User: I have a target and a starting nanobody, and I want to learn what makes a design better here.
Target, a PAZ domain-containing protein from Caenorhabditis remanei: MTTAQLNFQLRNKRPVYLEFLHRNESGIIQFTDDWTIDRTLLYQGRRVTVQQYFEDRYGFFLEFPRTRMIYFLGNSGSTYPQESIICEWY
Starting nanobody: QVQLVESGGGLVQAGGSLRLSCVVSGSISNILSLGWYRQAPGKQRELVAAILGSGSTEYVDSVKGRFTISKDNAKKTVYLQMNSLKPEDTADYFCNLREYSGRPINVWGQGTQVTVSS

Co-folded model of the target and the binder:
Amino acid sequence: MTTAQLNFQLRNKRPVYLEFLHRNESGIIQFTDDWTIDRTLLYQGRRVTVQQYFEDRYGFFLEFPRTRMIYFLGNSGSTYPQESIICEWY
Amino acid sequence: QVQLVESGGGLVQAGGSLRLSCVVSGSISNILSLGWYRQAPGKQRELVAAILGSGSTEYVDSVKGRFTISKDNAKKTVYLQMNSLKPEDTADYFCNLREYSGRPINVWGQGTQVTVSS
């Protein structure tokens, strides 16, 4: 399933909420073509994986790094691992 | 406090099917993921299947095409449909809920035994 097909399925989903990064964001999520396991960033002068970053910066162990990174619709400049997304349980 | 109660385990012949259920009760709030893990004697607990907050499902390779995780939000129940069972699937199966309350917290059920005979 392509990213476009996945994002089309999400267009009518309820908004989700992101709290623990000192951000109050909610909205419709969108999948990227970036996989969490492969994504890296510069942190304190070193290139680290997103998984290493979450453990070192937030004490947050990512258990599903083989998932796509996501962003909130209308704000594609910031991406997050799917495990950082809080959703409602009905 | 959240509690998880598994059911549906038992003895089944190879090639058979079982459906596991996990009823979630208590104060349910910020769910990050729901899943099933298993542990065979002398082995470490391993992921079997999970549902993420995005709605995405994840499976360990050895069960893909045979097992299906699902949930019923109204019944607050998570299911694992297990088809084409093999002796290698013999284990204690544990329901898992990851909750966010300032940090990720794992909540575990007591487990339900699945034994697959050859």
């Amino acid at each position: 399933m392509t990213t476009a097909q996945l994002n089309f399925q999400l267009r009518n989903k309820r908004p989700v909420y992101l709290e623990f990064l000192h951000r109050n964001e909610s909205g419709i999520i969108q999948f990227t073509d970036d996989w969490t396991i492969d994504r890296t960033l510069l942190y304190q002068g070193r290139r680290v994986t997103v998984q290493q970053y979450f453990e070192d910066r937030y004490g947050f162990f990512l258990e599903f790094p083989r998932t796509r990174m996501i962003y909130f619709l209308g704000n594609s400049g910031s991406t997050y691992p799917q495990e950082s997304i809080i959703c409602e349980w009905y | 406090q959240v509690q998880l109660v598994e059911s549906g385990g038992g003895l089944v012949q190879a090639g058979g099917s079982l459906r596991l259920s996990c009823v979630v009760s208590g104060s349910i709030s910020n769910i990050l993921s729901l899943g099933w893990y298993r542990q065979a004697p002398g082995k470490q607990r391993e992921l079997v299947a999970a549902i993420l907050g995005s709605g995405s499902t994840e499976y360990v390779d050895s069960v893909k095409g045979r097992f299906t995780i699902s949930k019923d939000n109204a019944k607050k129940t998570v299911y694992l449909q297990m088809n084409s069972l093999k002796p290698e699937d013999t284990a204690d199966y544990f329901c898992n809920l990851r909750e966010y309350s300032g940090r990720p917290i794992n909540v575990w059920g007591q487990g339900t035994q699945v034994t697959v005979s050859s």
Where does the nanobody sit?

Expert: On a largely greasy patch of the target with a polar, acidic rim. The target's Phe20, Phe60, Phe64, Ile86 and Trp89 supply the greasy surface, Gln82 offers hydrogen bonds, and Glu63 and Glu83 bring negative charge. The structures are modelled and the binding outcomes are computational estimates from predicted interface scores; none of it has been measured. Numbers run sequentially along each chain, so they are not a standard antibody scheme. Each step is compared with the incumbent, the best design so far.

User: The first step pairs A50H in CDR2 with R98I in CDR3. What do the old residues do?

Expert: Binder Ala50 packs against the target's Phe64. Binder Arg98 forms salt bridges with the target's Glu63 and Glu83 and hydrogen-bonds to the backbone of Phe61. With both mutations, predicted binding is greatly reduced, and the incumbent stays. The model gives no trustworthy placement for either new side chain. Isoleucine has no charge to offer two glutamates, which probably hurts, though the share due to His50 can't be separated.

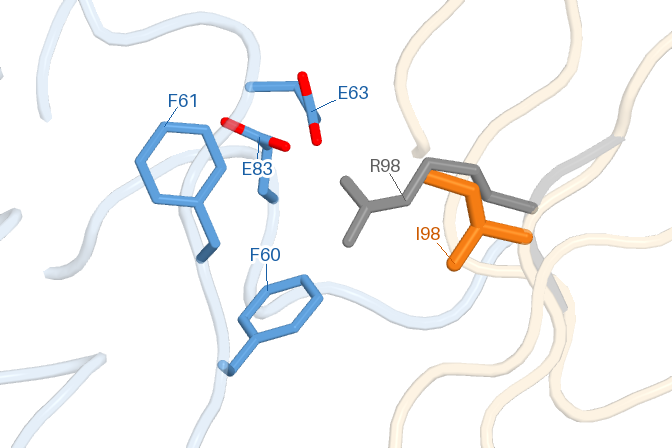
R98I on the binder, with the old side chain in gray, the new one in orange, and the target's Phe60, Phe61, Glu63 and Glu83 in blue. These views use one predicted model apiece and draw its polar contacts as dashes; a bond that most other predictions lack is treated as absent in the text.

User: Next, I31N in CDR1 with Y100L in CDR3?

Expert: Binder Ile31 packs on the target's Trp89, and its backbone hydrogen-bonds with the backbone of Cys87. Binder Tyr100 packs on the target's Phe20. Predicted binding is reduced, so the pair is dropped. Neither new residue is placed reliably, so there are no new contacts to read. A plausible cause is polar asparagine replacing a greasy side chain beside Trp89, but the two mutations were tried together.

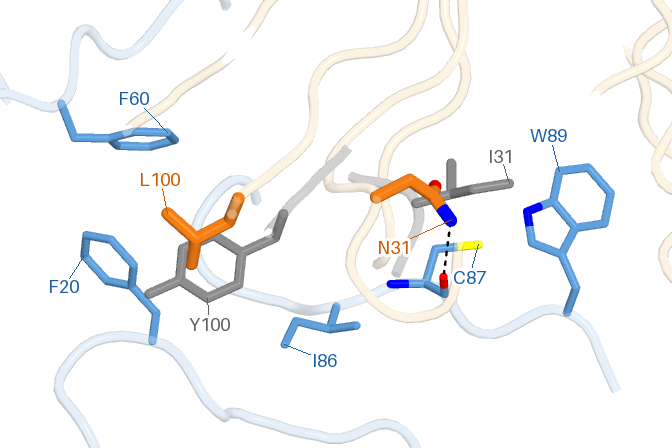
I31N and Y100L on the binder, near the target's Phe20, Phe60, Ile86, Cys87 and Trp89.

User: And G53V in CDR2 with P104I in CDR3?

Expert: Binder Gly53 only grazes the target's Cys87, while binder Pro104 rests on Phe60. Predicted binding is essentially unchanged, and the incumbent is kept. Val53 does reach the target's Val16, Ile85, Ile86 and Cys87, and Ile104 still rests on Phe60. Elsewhere, binder Asn73 gains contact with Trp89, but Ser54 loses its packing on Gln82 and Arg98 its hydrogen bond to the Phe61 backbone. The gains and losses may roughly cancel.

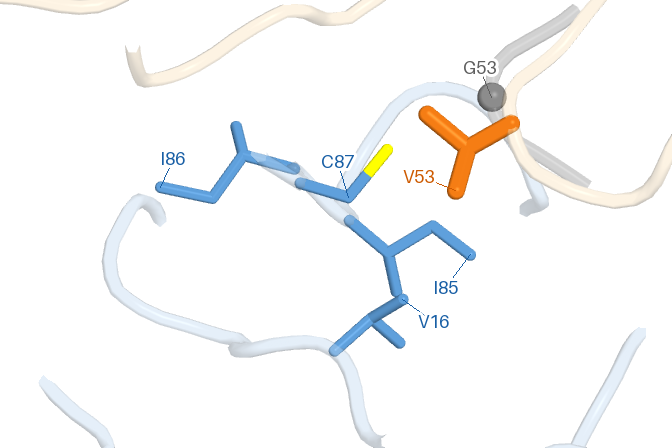
G53V on the binder, near the target's Val16, Ile85, Ile86 and Cys87.

User: What about L52P and S54N, both in CDR2?

Expert: Binder Leu52 packs on the target's Phe64; binder Ser54 packs on Gln82 and hydrogen-bonds to it. This time predicted binding is greatly reduced, and the step is rejected. The model commits to no position for Pro52 or Asn54. Proline restricts the backbone and is smaller than leucine, so it may disturb the loop, but Asn54 could share the blame.

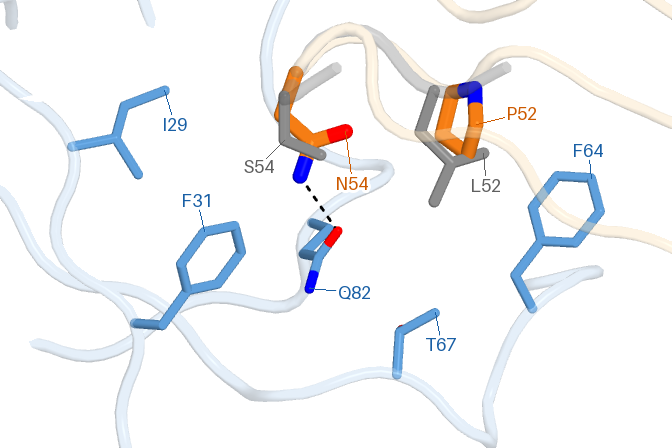
L52P and S54N on the binder, near the target's Ile29, Phe31, Phe64, Thr67 and Gln82.

User: Now I31L with Y100A. The first position touches Trp89 and Cys87, the second Phe20?

Expert: Yes, those are the target residues that binder Ile31 and Tyr100 meet in the incumbent. The swap leaves predicted binding about where it was, so it isn't carried forward. Leu31 keeps the backbone hydrogen bond with Cys87 and packs on both Cys87 and Trp89; Ala100 still touches Phe20. Leucine is as greasy as isoleucine, which fits the lack of change at 31. The tolerance of so small a residue at 100 is less obvious from the contacts.

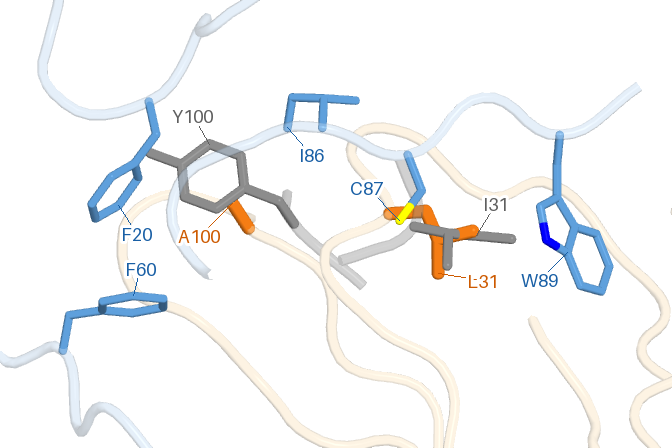
I31L and Y100A on the binder, near the target's Phe20, Phe60, Ile86, Cys87 and Trp89.

User: Then I28F in CDR1 with Y100V?

Expert: Binder Ile28 packs on the target's Trp89, and Tyr100 on Phe20. Again there is no real change in predicted binding, and the incumbent stands. Phe28 remains on Trp89 and Val100 on Phe20, while binder Arg98 picks up packing on Phe60 and Pro104 on Phe20. Both replacements are still hydrophobic and keep the original partners, which probably explains the flat result.

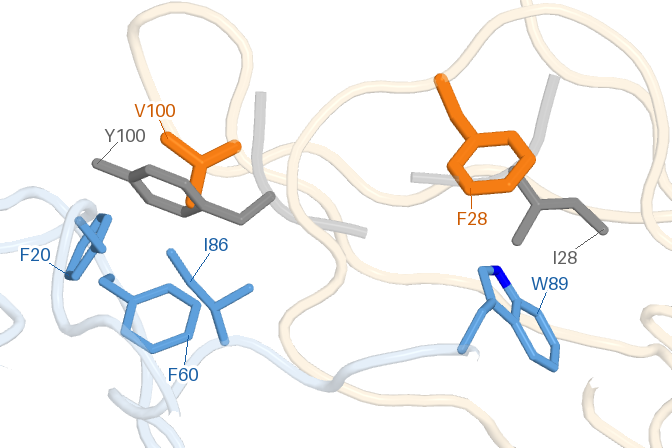
I28F and Y100V on the binder, near the target's Phe20, Phe60, Ile86 and Trp89.

User: How about phenylalanine at both CDR positions, I31F and Y100F?

Expert: The starting contacts are the same: binder Ile31 on the target's Trp89 with a backbone hydrogen bond to Cys87, and Tyr100 on Phe20. Predicted binding is improved, and this design becomes the incumbent. Phe31 keeps the backbone bond and packs on Cys87 as well as Trp89. Phe100 touches Phe20 and Ile86. The backbone of binder Ser29 gains a hydrogen bond with that of Trp89, though Lys71 loses its packing there. Larger greasy contact at 31 is a likely contributor, but the pair can't be split.

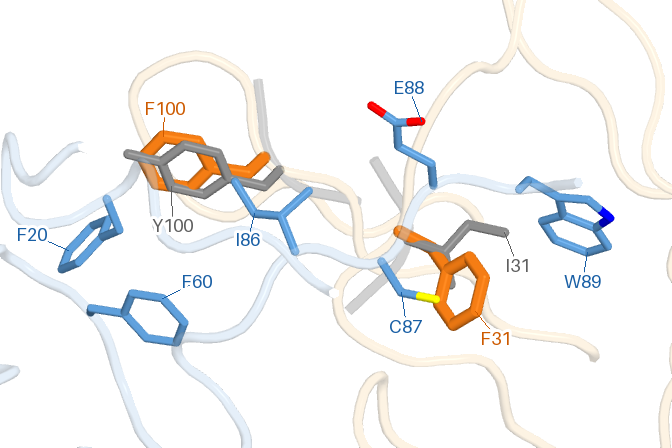
I31F and Y100F on the binder, near the target's Phe20, Phe60, Ile86, Cys87, Glu88 and Trp89.

User: From that incumbent, I28H in CDR1 and S54T in CDR2?

Expert: Binder Ile28 sits on the target's Trp89, and Ser54 packs on and hydrogen-bonds to Gln82. Predicted binding is improved again, so both mutations are carried forward. His28 makes no lasting contact with the target. Thr54 keeps the hydrogen bond to Gln82 and also packs on Ile29 and Phe31, while binder Asn73 gains packing on Trp89. Threonine's extra methyl group probably helps by adding greasy contact without giving up the hydroxyl, though His28 came along with it.

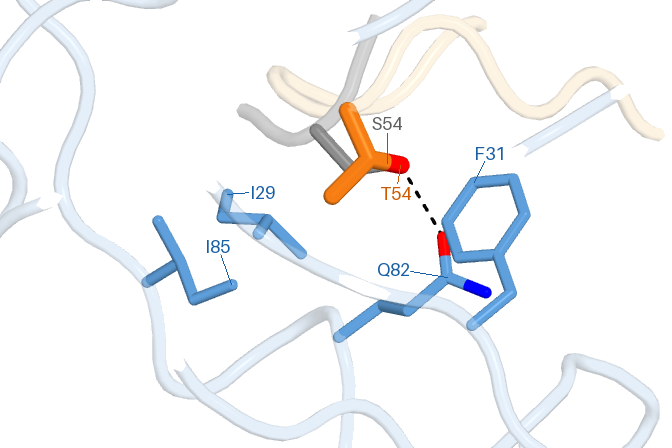
S54T on the binder, near the target's Ile29, Phe31, Gln82 and Ile85.

User: Now tyrosine at both aromatic positions: F31Y and F100Y?

Expert: In the incumbent, binder Phe31 packs on the target's Cys87 and Trp89 and keeps its backbone hydrogen bond with Cys87; Phe100 packs on Phe20, Phe60 and Ile86. Predicted binding is essentially unchanged, so the phenylalanines remain. Tyr31 reproduces every contact of Phe31. Tyr100 stays on Phe60 and Ile86 but trades Phe20 for Leu21. The rings are retained, and the added hydroxyls gain no listed hydrogen bond, consistent with a neutral result.

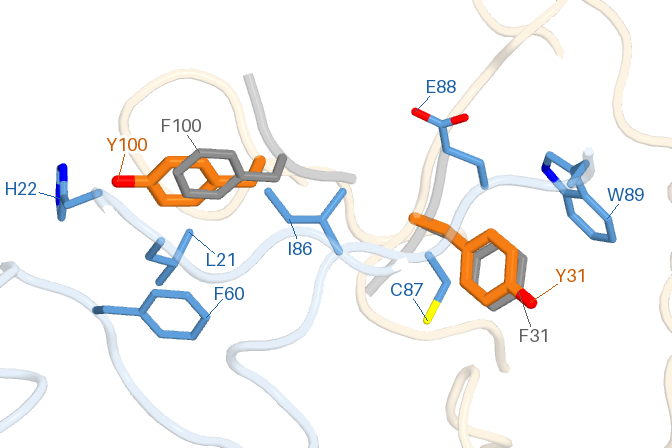
F31Y and F100Y on the binder, near the target's Leu21, His22, Phe60, Ile86, Cys87, Glu88 and Trp89.

User: Next, S33W in CDR1 with G53Q in CDR2?

Expert: Both old residues do little: binder Ser33 has a marginal contact with the target's Phe64, and Gly53 with Cys87. Predicted binding is improved, and the pair joins the incumbent. Trp33 packs on Phe64. The Gln53 side chain hydrogen-bonds to the backbones of Cys87 and Tyr90 and packs on both residues. Binder Asn30 gains packing on Cys87 and a side-chain hydrogen bond to the Glu88 backbone, and Lys71 gains one to the Tyr90 backbone. There are costs: Phe31 loses Cys87 packing, and Arg98 loses its packing on Glu63 and its bond to the Phe61 backbone. Filling two nearly idle positions with larger side chains likely helps, but their shares are unknown.

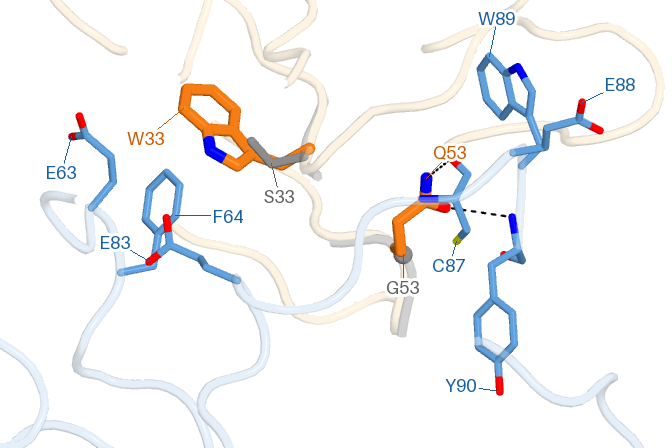
S33W and G53Q on the binder, near the target's Glu63, Phe64, Glu83, Cys87, Glu88, Trp89 and Tyr90.

User: N30T in CDR1 and F100M in CDR3?

Expert: Binder Asn30 now packs on the target's Cys87 and hydrogen-bonds to the Glu88 backbone; Phe100 covers Phe20, Phe60 and Ile86. Predicted binding is greatly reduced, and the incumbent holds. Thr30 has only faint contact with Cys87 and Glu88, and Met100 no longer packs on Ile86. Binder Leu32 also loses Ile86, and Leu47 loses Phe64. The missing Asn30 hydrogen bond may matter, but the loss can't be assigned to one mutation.

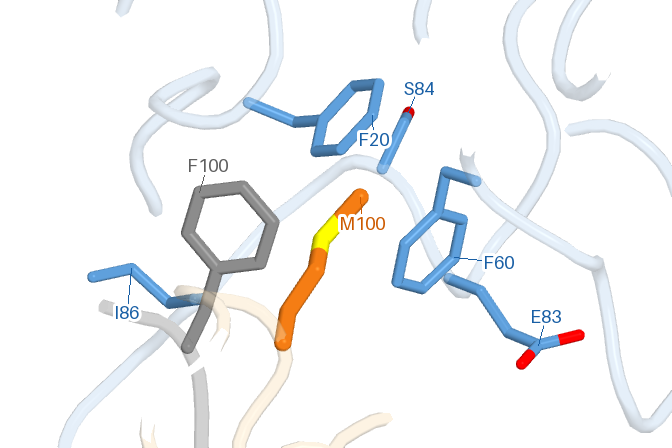
F100M on the binder, near the target's Phe20, Phe60, Glu83, Ser84 and Ile86.

User: What happens with S29G in CDR1 and E58P in CDR2?

Expert: Binder Ser29 lies close to the target's Cys87, Glu88 and Trp89 without firm contact, and Glu58 packs on Phe64. Predicted binding is greatly reduced, so neither mutation is kept. Gly29 has no stable contact, whereas Pro58 touches Phe64 and Thr67. Binder Gln53 loses its packing and hydrogen bond at Tyr90, and Lys71 loses Trp89, despite scattered gains by Leu32, Gln53 and Asn73. Glycine loosens a backbone and proline stiffens it, so altered loop shape is a possible cause.

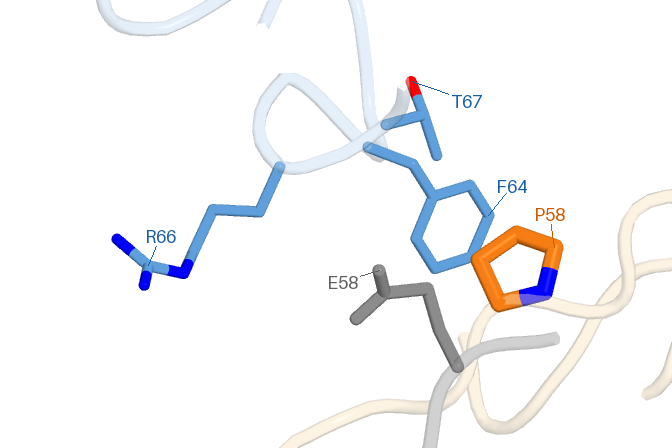
E58P on the binder, near the target's Phe64, Arg66 and Thr67.

User: W33H and L34F, side by side in CDR1?

Expert: Binder Trp33 packs on the target's Phe64, and Leu34 on Trp89. Predicted binding is greatly reduced; the incumbent is untouched. The model can't place either new side chain with confidence. Histidine is smaller and more polar than tryptophan, so it probably covers Phe64 less well, but Phe34 may be equally at fault.

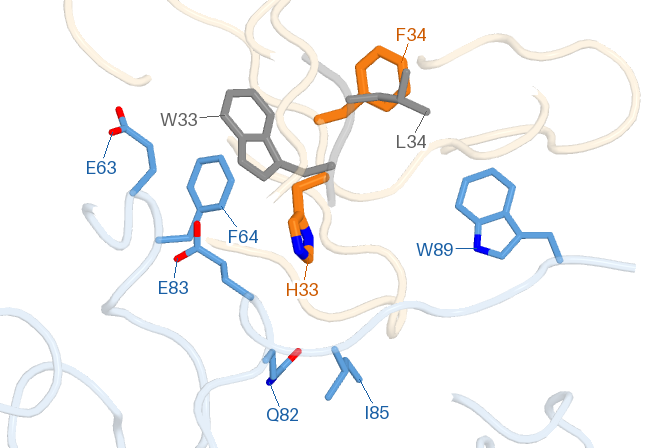
W33H and L34F on the binder, near the target's Glu63, Phe64, Gln82, Glu83, Ile85 and Trp89.

User: S29L in CDR1 with S56A in CDR2?

Expert: Binder Ser29 has only slight contacts around the target's Cys87 to Trp89, while Ser56 hydrogen-bonds to Gln82. Predicted binding is greatly reduced, and the step is discarded, even though Leu29 now packs on Trp89. Ala56 can't make the side-chain hydrogen bond to Gln82. Binder Asn30 also loses Cys87 and the Glu88 backbone, and Leu52 loses Gln82. The lost polar contacts seem to outweigh the new greasy one.

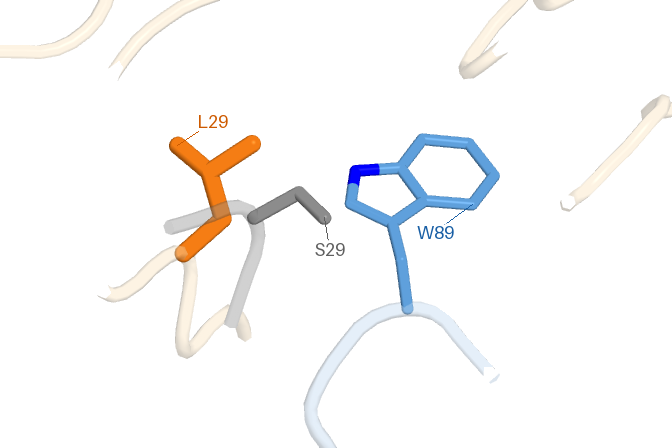
S29L on the binder, near the target's Trp89.

User: Back to CDR2: L52W with T54I?

Expert: Binder Leu52 packs on the target's Phe64 and Gln82; Thr54 packs on Phe31 and Gln82 and hydrogen-bonds to Gln82. Predicted binding is greatly reduced, so both old residues stay. No dependable position emerges for Trp52 or Ile54. Isoleucine has no hydroxyl to bond with Gln82, and tryptophan may be too bulky for leucine's place; either could contribute.

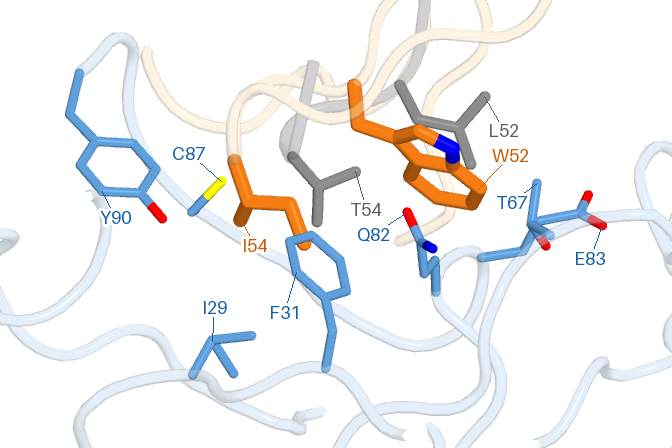
L52W and T54I on the binder, near the target's Ile29, Phe31, Thr67, Gln82, Glu83, Cys87 and Tyr90.

User: N30H with F100V?

Expert: Binder Asn30 packs on the target's Cys87 and bonds to the Glu88 backbone, and Phe100 packs on Phe20, Phe60 and Ile86. Predicted binding is greatly reduced, and the incumbent remains. His30 packs on Ile86, Cys87 and Glu88, but the hydrogen bond is gone. Val100 touches only Ile86. Valine's smaller side chain probably leaves the two phenylalanines less covered, with His30 a possible second cause.

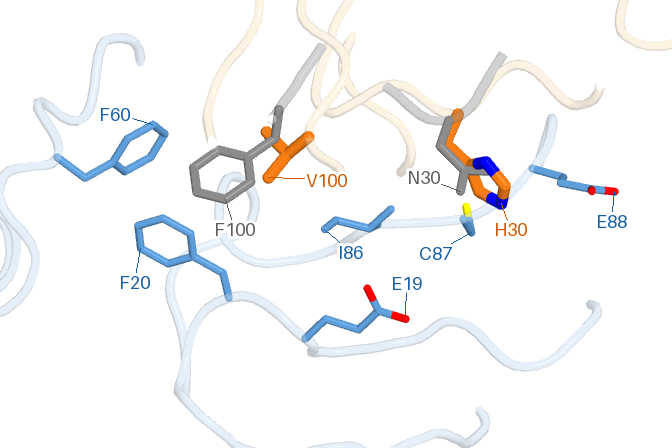
N30H and F100V on the binder, near the target's Glu19, Phe20, Phe60, Ile86, Cys87 and Glu88.

User: S29D and L32Y, both in CDR1?

Expert: Binder Ser29 hovers near the target's Cys87, Glu88 and Trp89; Leu32 packs on Phe60 and Ile86. Predicted binding is greatly reduced, and the pair is rejected. Asp29 is only loosely near Trp89, and Tyr32 keeps Ile86 but loses Phe60. Binder Tyr37 gains a hydrogen bond to Glu63, yet Asn30 loses both its contacts and Val24 loses Trp89. A negative charge near Glu88 is probably unwelcome, though Tyr32 may also contribute.

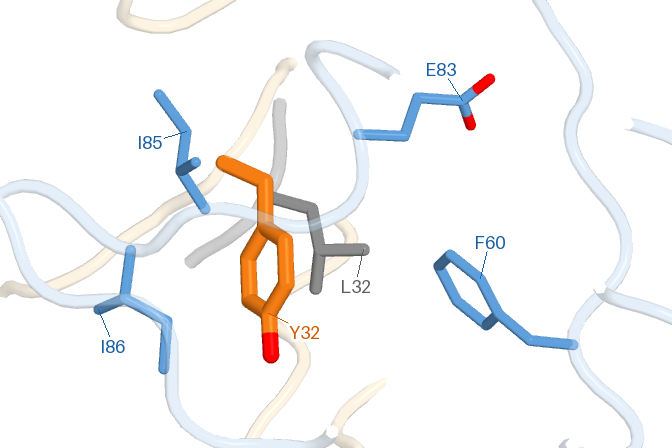
L32Y on the binder, near the target's Phe60, Glu83, Ile85 and Ile86.

User: And L52Y in CDR2 with R98N in CDR3?

Expert: Binder Leu52 packs on the target's Phe64 and Gln82, and Arg98 forms a salt bridge with Glu63. Predicted binding is greatly reduced, and the incumbent is retained. Neither Tyr52 nor Asn98 gets a reliable placement. Neutral asparagine can't replace the salt bridge, a likely part of the loss, but Tyr52 is not cleared.

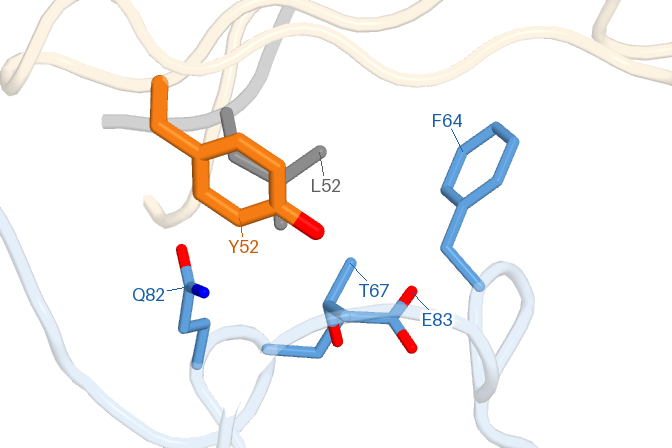
L52Y on the binder, near the target's Phe64, Thr67, Gln82 and Glu83.

User: So which design is best overall?

Expert: The one carrying I28H, I31F, S33W, G53Q, S54T and Y100F. Its predicted binding is greatly improved over the start, and its modelled interface is confident.
Best design: QVQLVESGGGLVQAGGSLRLSCVVSGSHSNFLWLGWYRQAPGKQRELVAAILQTGSTEYVDSVKGRFTISKDNAKKTVYLQMNSLKPEDTADYFCNLREFSGRPINVWGQGTQVTVSS

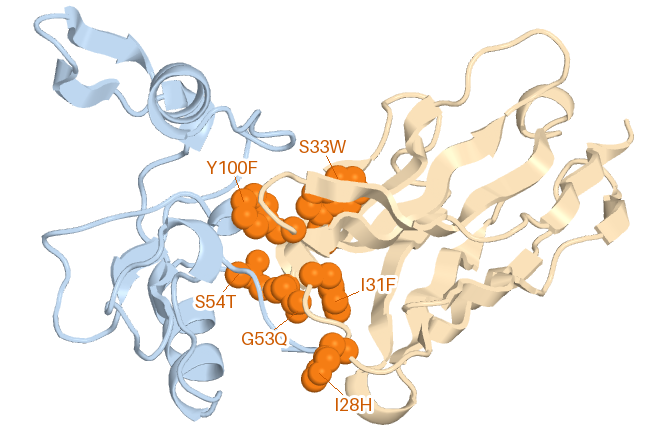
The whole modelled complex, target in pale blue and binder in pale orange, with the side chains that differ from the start as orange spheres.

User: What does this target want from a binder?

Expert: The predictions favor greasy side chains over the target's aromatic patch, ringed by a few well-placed polar ones. At binder position 31, hydrophobic residues hold up and phenylalanine or tyrosine looks best, facing Trp89; asparagine coincides with a loss. Position 33 favors tryptophan on Phe64. Position 52 favors leucine: proline, tryptophan and tyrosine all accompany large losses, each with a partner mutation. Phenylalanine suits position 100, but tyrosine, alanine and valine were each neutral in at least one step, so the ring is not a strict requirement.

Among polar positions, keep arginine at 98 for the acidic Glu63, threonine at 54 and serine at 56 for Gln82, glutamine at 53 for the backbones of Cys87 and Tyr90, and asparagine at 30 for the Glu88 backbone. Leave serine at 29, where glycine, leucine and aspartate all came with large losses. Position 28 looks permissive.

Avoid removing the charge at 98, swapping out Leu52, or putting proline into CDR2. Because mutations came in pairs, treat each of these as a predicted preference to test singly, not as a settled rule.